# A nanobody against an archaeal ASCH domain

Let's begin with a phenylalanine flanked by prolines in a loop of our target, an ASCH domain-containing protein from Candidatus Thermoplasmatota. Our binder is a 122-residue nanobody, numbered sequentially along its chain. Every structure and outcome you'll meet is computed, so each verdict on binding is a prediction from a modelled interface.

Target: MRLDFSREFVDLILRGRKRSTLRLGPKPLFPGLVVELTTGGRRFGRALVREVRFLLWSEVTEEIARMDGFGSRAELEEALERIYGRRPRNGDFFTLIVFELL

Starting nanobody: QVQLQESGGGLVQAGGSLRLSCAASGTLLRNGGAGWYRQAPGKERELVAGITIGGDTVYADSVKGRFTISRDNAKNTVYLQMNSLKPEDTAVYYCAVFVRDLSRPGRTKTYWGQGTQVTVSS

The predicted pose of the binder on its target:
């Protein structure tokens, strides 16, 4: 199982500043799963899935945004818009994967 | 009130098959993902297989090609078909269901069954 990241997040992950990823929709990720971390098809690490949360966009907090490696919820929103091509709506369903580098 | 009840465990010879069932009360399974975990004596509980609310699956490497997780939302039940069983598969198997915690927005509530023993004799 692979989690792909934009190159801009690799350093944040490796330095422990980004300890989660927020993904649109349900994802086949469960506590205890070991995943490969990739960027542009290149592996840069492995991680243990510590926690999986299911939440609506309206439930994403400033605290979640900071764990996800952003300075604010607004910065996270801008990143999601770039990734998914539109602003998230309050009822959009997300999977938050909290992980630990191995 | 919300409960998970496993069934289908037992003693089986190596190479045999078992089918585990996990019946969830209410609409629990319809609102969440599910997984099967196992714990052998002296070992930590480990993920065996998981299935999302949308039906996507994942498997531990040790069981790929031998085990199949599935769900029947009409019966509120998740299954684990275990084929080509090995003595190393001997463990207590636990069903888990992961749902949104409506009392704590942004959090997930995990329900666990009591476990069912699977013993694979050589």
């Amino acid at each position: 199982m692979r989690l792909d990241f934009s190159r801009e997040f690799v350093d944040l992950i490796l330095r422990g500043r980004k300890r989660s990823t927020l993904r649109l929709g349900p994802k086949p990720l469960f506590p205890g799963l070991v995943v490969e971390l990739t960027t542009g098809g290149r592996r840069f690490g492995r991680a243990l899935v510590r926690e999986v949360r299911f939440l609506l966009w309206s439930e994403v907090t400033e605290e979640i945004a900071r764990m996800d490696g952003f300075g604010s919820r607004a910065e996270l929103e801008e990143a999601l818009e770039r990734i998914y091509g539109r602003r998230p709506r309050n009822g959009d369903f997300f999977t938050l994967i909290v992980f630990e580098l191995l | 009130q919300v409960q998970l009840q496993e069934s289908g465990g037992g003693l089986v010879q190596a190479g045999g098959s078992l089918r585990l069932s996990c019946a969830a009360s209410g609409t629990l399974l319809r609102n969440g993902g599910a997984g099967w975990y196992r714990q052998a004596p002296g070992k930590e509980r480990e993920l065996v297989a998981g299935i999302t609310i949308g039906g996507d699956t994942v498997y531990a490497d040790s069981v790929k090609g031998r085990f199949t997780i599935s769900r029947d939302n009409a019966k509120n039940t998740v299954y684990l078909q275990m084929n080509s069983l090995k003595p190393e598969d001997t463990a207590v198997y636990y069903c888990a269901v992961f749902v949104r915690d409506l009392s704590r927005p942004g959090r997930t509530k995990t329900y666990w069954g009591q476990g069912t023993q699977v013993t694979v004799s050589s």

That phenylalanine is target F30, and the binder's L47, T52, V58 and F98 gather around it. Nearby, binder T108 hydrogen-bonds to a target strand, while binder R100 and R107 form salt bridges with target E59 and E51, respectively. We compare each mutant with the best design so far, which I'll call the reference.

## P105S and R107L

This mutant is predicted to perform far worse than the reference. In CDR3, P105 rests against target E59, and R107 pairs with target E51 while lying against the like-charged R53. The mutant has no reliable pose, so we can't separate the loss of proline's rigidity from the loss of charge.

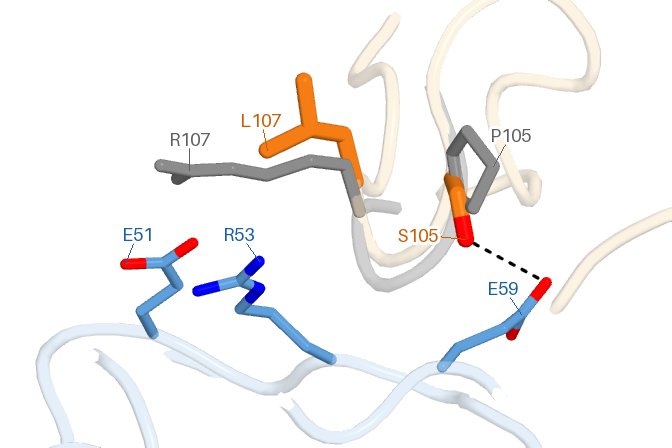
Binder P105S and R107L by target E51, R53 and E59, with old side chains gray, new ones orange and target residues blue. The close-ups each come from a single predicted structure, whose polar contacts are dashed; a bond that most other predictions lack is treated as absent in the text.

## T52L and R107F

Against the target, this pair is computed to do worse. In CDR2, leucine keeps threonine's contacts with target P28 and F30 and adds P26, K27 and F54. F107 lies on target R53 without the salt bridge, and binder T108 loses its backbone hydrogen bond. The extra packing apparently doesn't cover the polar losses.

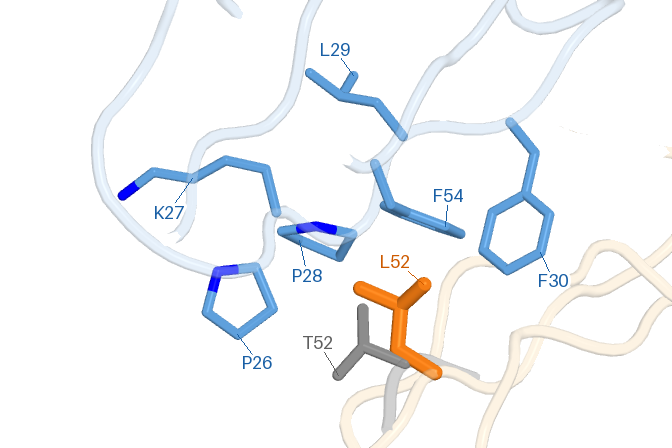
Binder T52L among target P26, K27, P28, F30 and F54.

## G50A and I51V

Here the mutant is expected to bind less strongly. Both CDR2 positions only graze target F30. Alanine's methyl now packs against the ring and valine stays marginal, but binder L47 loses its own hold on F30. We may just be trading one contact for another.

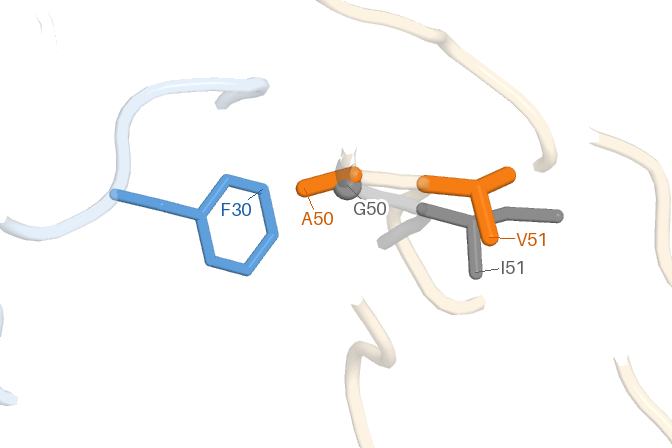
Binder G50A and I51V beside target F30.

## V58I and F98M

The predicted effect of this pair is unfavorable. In CDR2, I58 adds target P28 to valine's contacts with F30 and L33. In CDR3, M98 keeps target F30 and P31 and reaches F54. Binder T52, however, comes off F30, so again new contacts cost an old one.

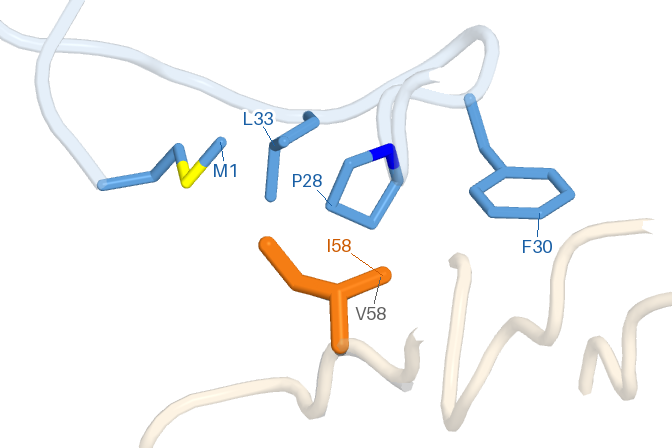
Binder V58I with target P28, F30 and L33.

## G106A

This mutant probably binds far worse, by the prediction. The CDR3 glycine skims target R53, L55 and E59, and with alanine no dependable pose emerges. Perhaps the turn needs a backbone shape that glycine adopts most easily.

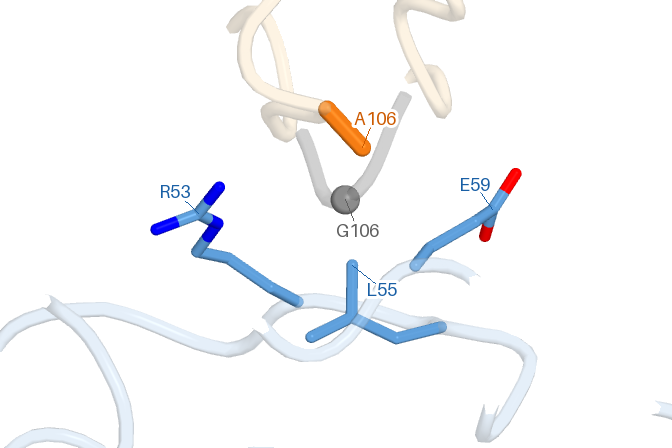
Binder G106A near target R53, L55 and E59.

## G50F

Introducing G50F sharply lowers predicted affinity. Glycine hardly touches target F30, and phenylalanine leaves the complex without a trustworthy model. I suspect there is no room here for a second ring.

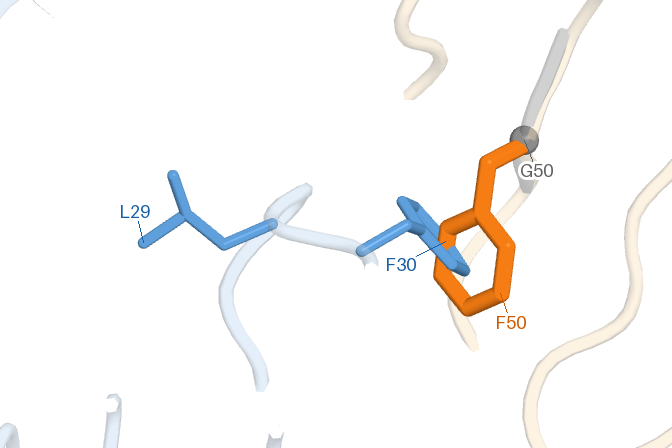
Binder G50F overlaid on the reference pose, by target L29 and F30.

## I51F and T108I

This mutant performs far worse in the calculation. Binder I51 is peripheral to target F30, whereas T108 packs on target F54 and hydrogen-bonds to the V52 backbone. The new pose is uncertain; either the lost hydroxyl or the added bulk could be responsible.

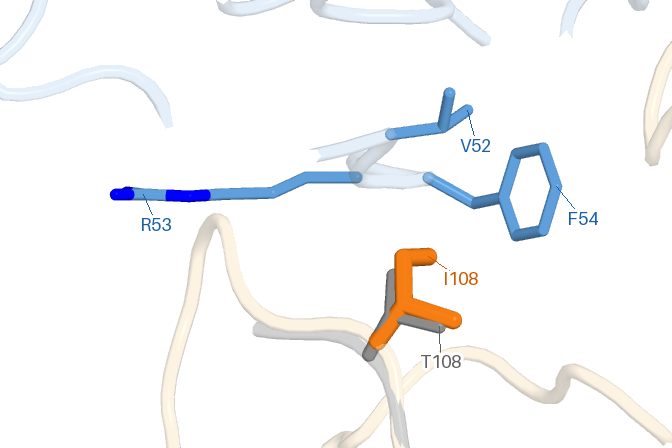
Binder T108I overlaid on the reference pose, by target V52, R53 and F54.

## I53M

I53M is predicted to do better, and it becomes the reference. This CDR2 isoleucine has no consistent partner, while methionine reaches target F93, although binder T52 slips off target F30. A longer, flexible side chain plausibly suits that outlying aromatic ring.

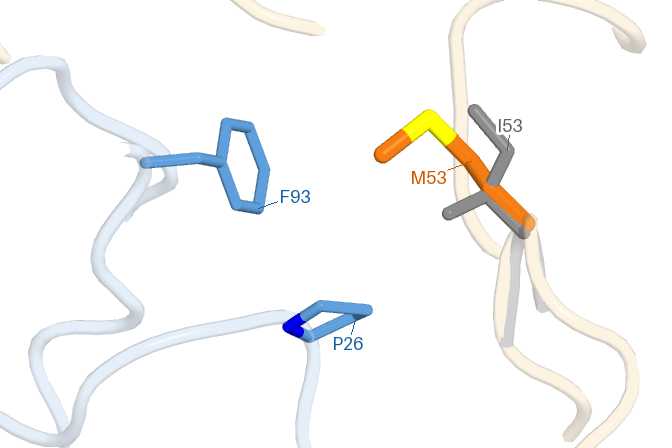
Binder I53M with target P26 and F93.

## T57V and R107G

Modelled binding is much weaker for this pair, so the reference stands. Binder position 57, in CDR2, loses its faint touch on target P28, and glycine gives up arginine's packing on target R53. Some contacts appear elsewhere, but binder R100 stops packing on target F54, and T108 loses the hydrogen bond it now makes to that residue's backbone. Stripping the side chain may loosen CDR3.

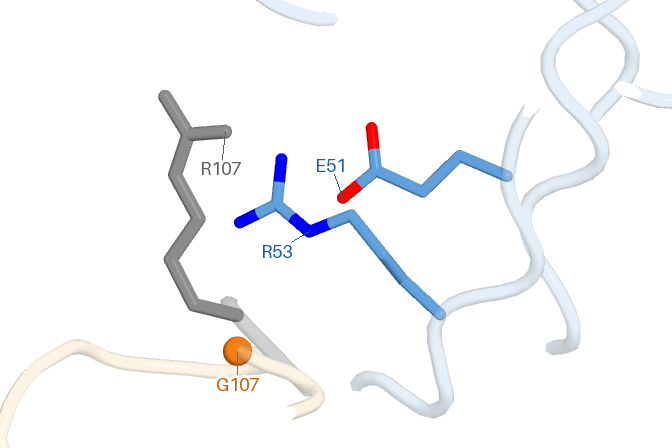
Binder R107G by target E51 and R53.

## T57A and R107W

The computed effect is favorable, and both substitutions join the reference. A57, like threonine, just brushes target P28. W107 lies on target R53 without arginine's like charge, and an indole is a natural partner for a guanidinium group. Binder G106 gains a hydrogen bond to target E59, while L47 and T108 add packing and Y37 loses some. The tryptophan is a tempting explanation, but it isn't tested alone.

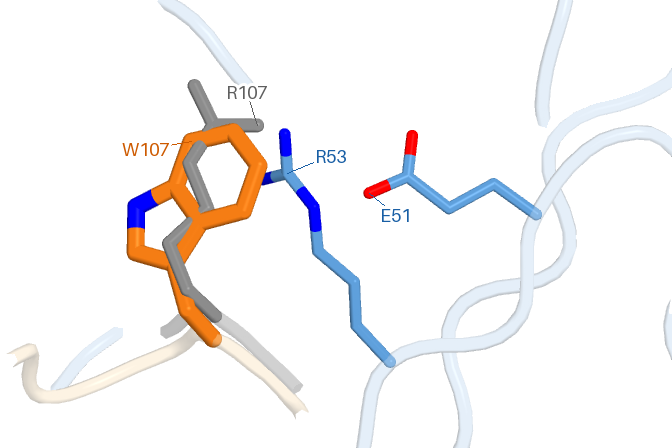
Binder R107W by target E51 and R53.

## R100H

The prediction is that R100H probably binds much worse. This CDR3 arginine packs on target F54 and forms the salt bridge to E59; histidine gives no credible pose. Being shorter and mostly neutral, it presumably can't do both jobs.

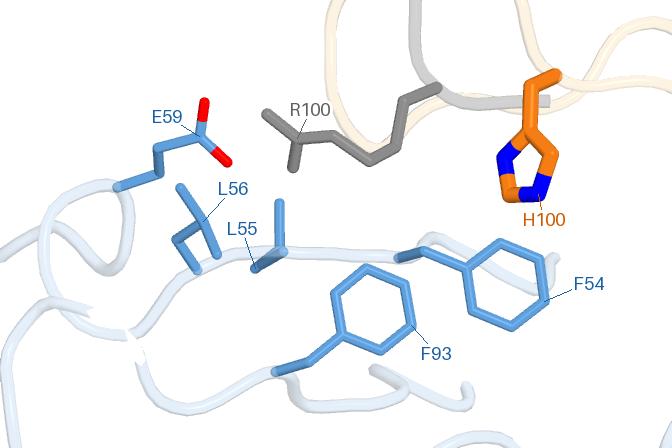
Binder R100H near target F54, L55, L56, E59 and F93.

## P105R

Introducing P105R greatly reduces expected affinity. You might imagine arginine pairing with target E59, but it scarcely reaches the residue that proline rests on. Binder Y37 and T52 regain packing, while V58 loses target L33 and R100 loses target F54. Proline may matter for shaping the loop.

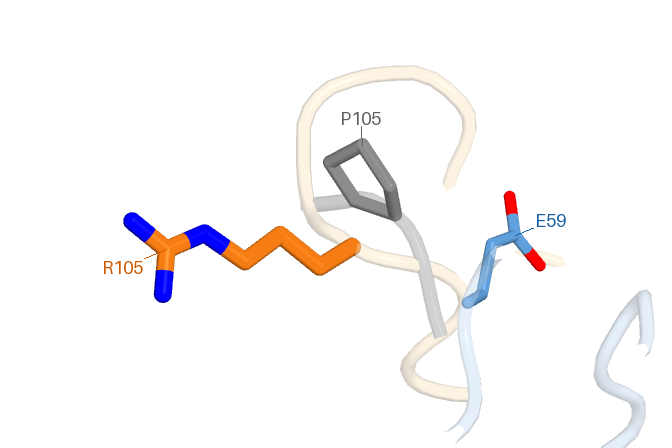
Binder P105R beside target E59.

## D56S

D56S is modelled as performing far worse than the reference. By now this CDR2 aspartate only brushes target P28, yet serine yields no convincing pose. The contacts don't explain this one.

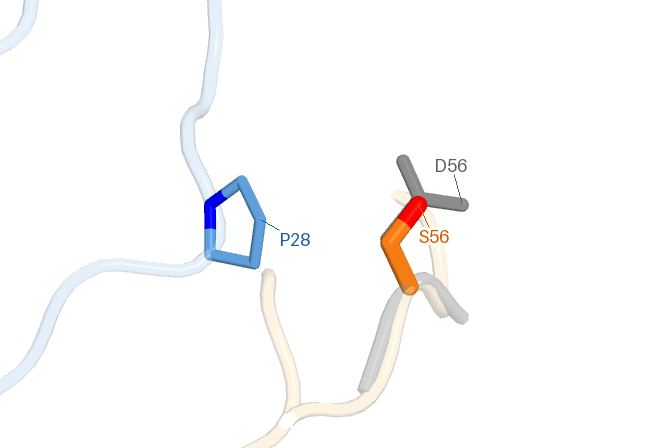
Binder D56S overlaid on the reference pose, by target P28.

## T108D

Against the target, T108D is predicted to fare much worse. Threonine both packs on target F54 and hydrogen-bonds to its backbone, and aspartate leaves the pose unresolved. As isoleucine does, it removes the hydroxyl, and it may also bury a charge.

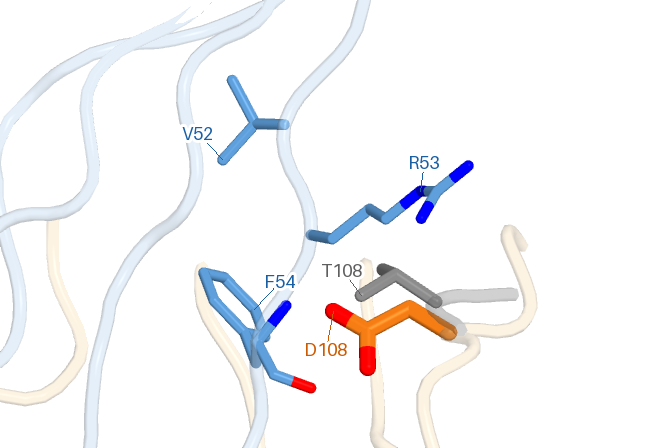
Binder T108D overlaid on the reference pose, by target V52, R53 and F54.

## G33Y

This mutant is computed to bind more strongly, and we carry it forward. The CDR1 glycine is only just in touch with target F30 and F54. Tyrosine packs against both and against K27, whose backbone it hydrogen-bonds, and binder T52 returns to F30. It seems to fill a gap between the target's loop and strand.

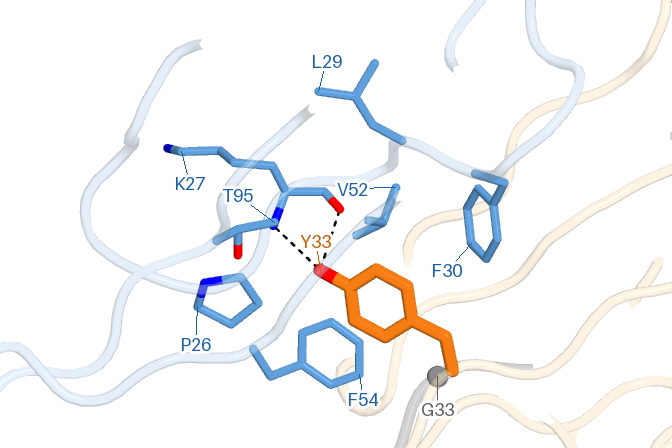
Binder G33Y among target K27, F30, V52 and F54.

## A34P and W107L

The predicted effect here is unfavorable. In CDR1, proline, like alanine, barely meets target F30, and leucine takes tryptophan's place on target R53. Binder Y33 loses its hold on target K27, and T52 leaves F30. Proline may distort its neighbor, though the smaller residue at 107 could also contribute.

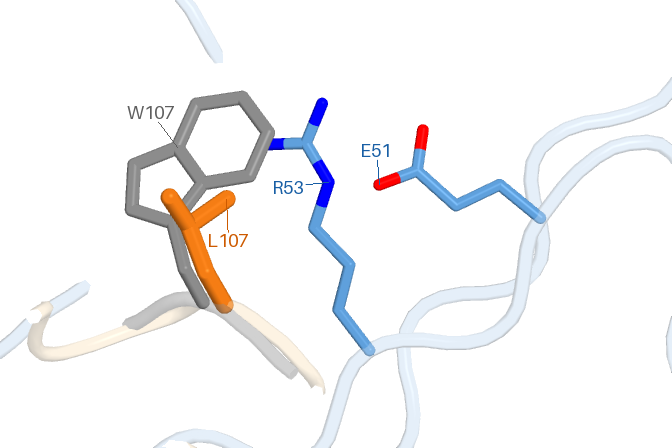
Binder W107L by target E51 and R53.

## What this target wants

The best design carries G33Y, I53M, T57A and R107W, and is predicted to bind far better than the start, with a confidently modelled interface.

Final nanobody: QVQLQESGGGLVQAGGSLRLSCAASGTLLRNGYAGWYRQAPGKERELVAGITMGGDAVYADSVKGRFTISRDNAKNTVYLQMNSLKPEDTAVYYCAVFVRDLSRPGWTKTYWGQGTQVTVSS

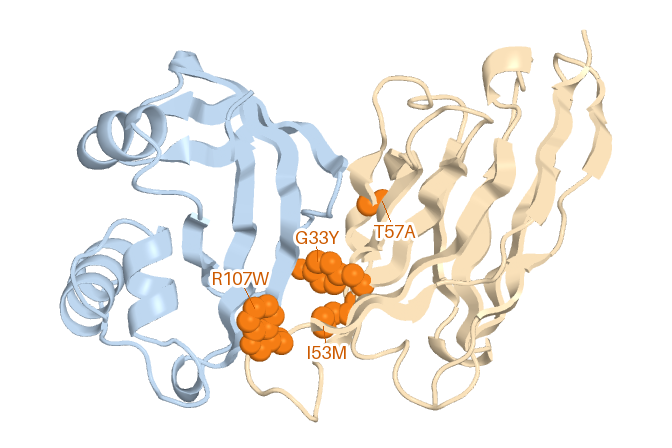
The final complex, with the target pale blue, the binder pale orange and the substituted side chains as orange spheres.

So what do the predictions favor? Around the target's loop, they favor hydrophobic cover of P28, F30, P31 and L33 from binder L47, T52, V58 and F98, with binder Y37 hydrogen-bonding to the P31 backbone. A tyrosine at binder position 33 joins that patch to target F54. Methionine is preferred to isoleucine at binder position 53, although its contact with target F93 isn't a steady feature of the final model.

Along the target's strand and toward E59, they favor keeping CDR3's long, positive R100, rigid P105, tiny G106 and hydroxyl-bearing T108. Tryptophan at binder position 107, tested only with A57, is the favored partner for target R53.

They argue against bulk at binder position 50, serine in place of D56, and new charges at 105 or 108. And be wary of added packing near target F30 that displaces contacts you already have.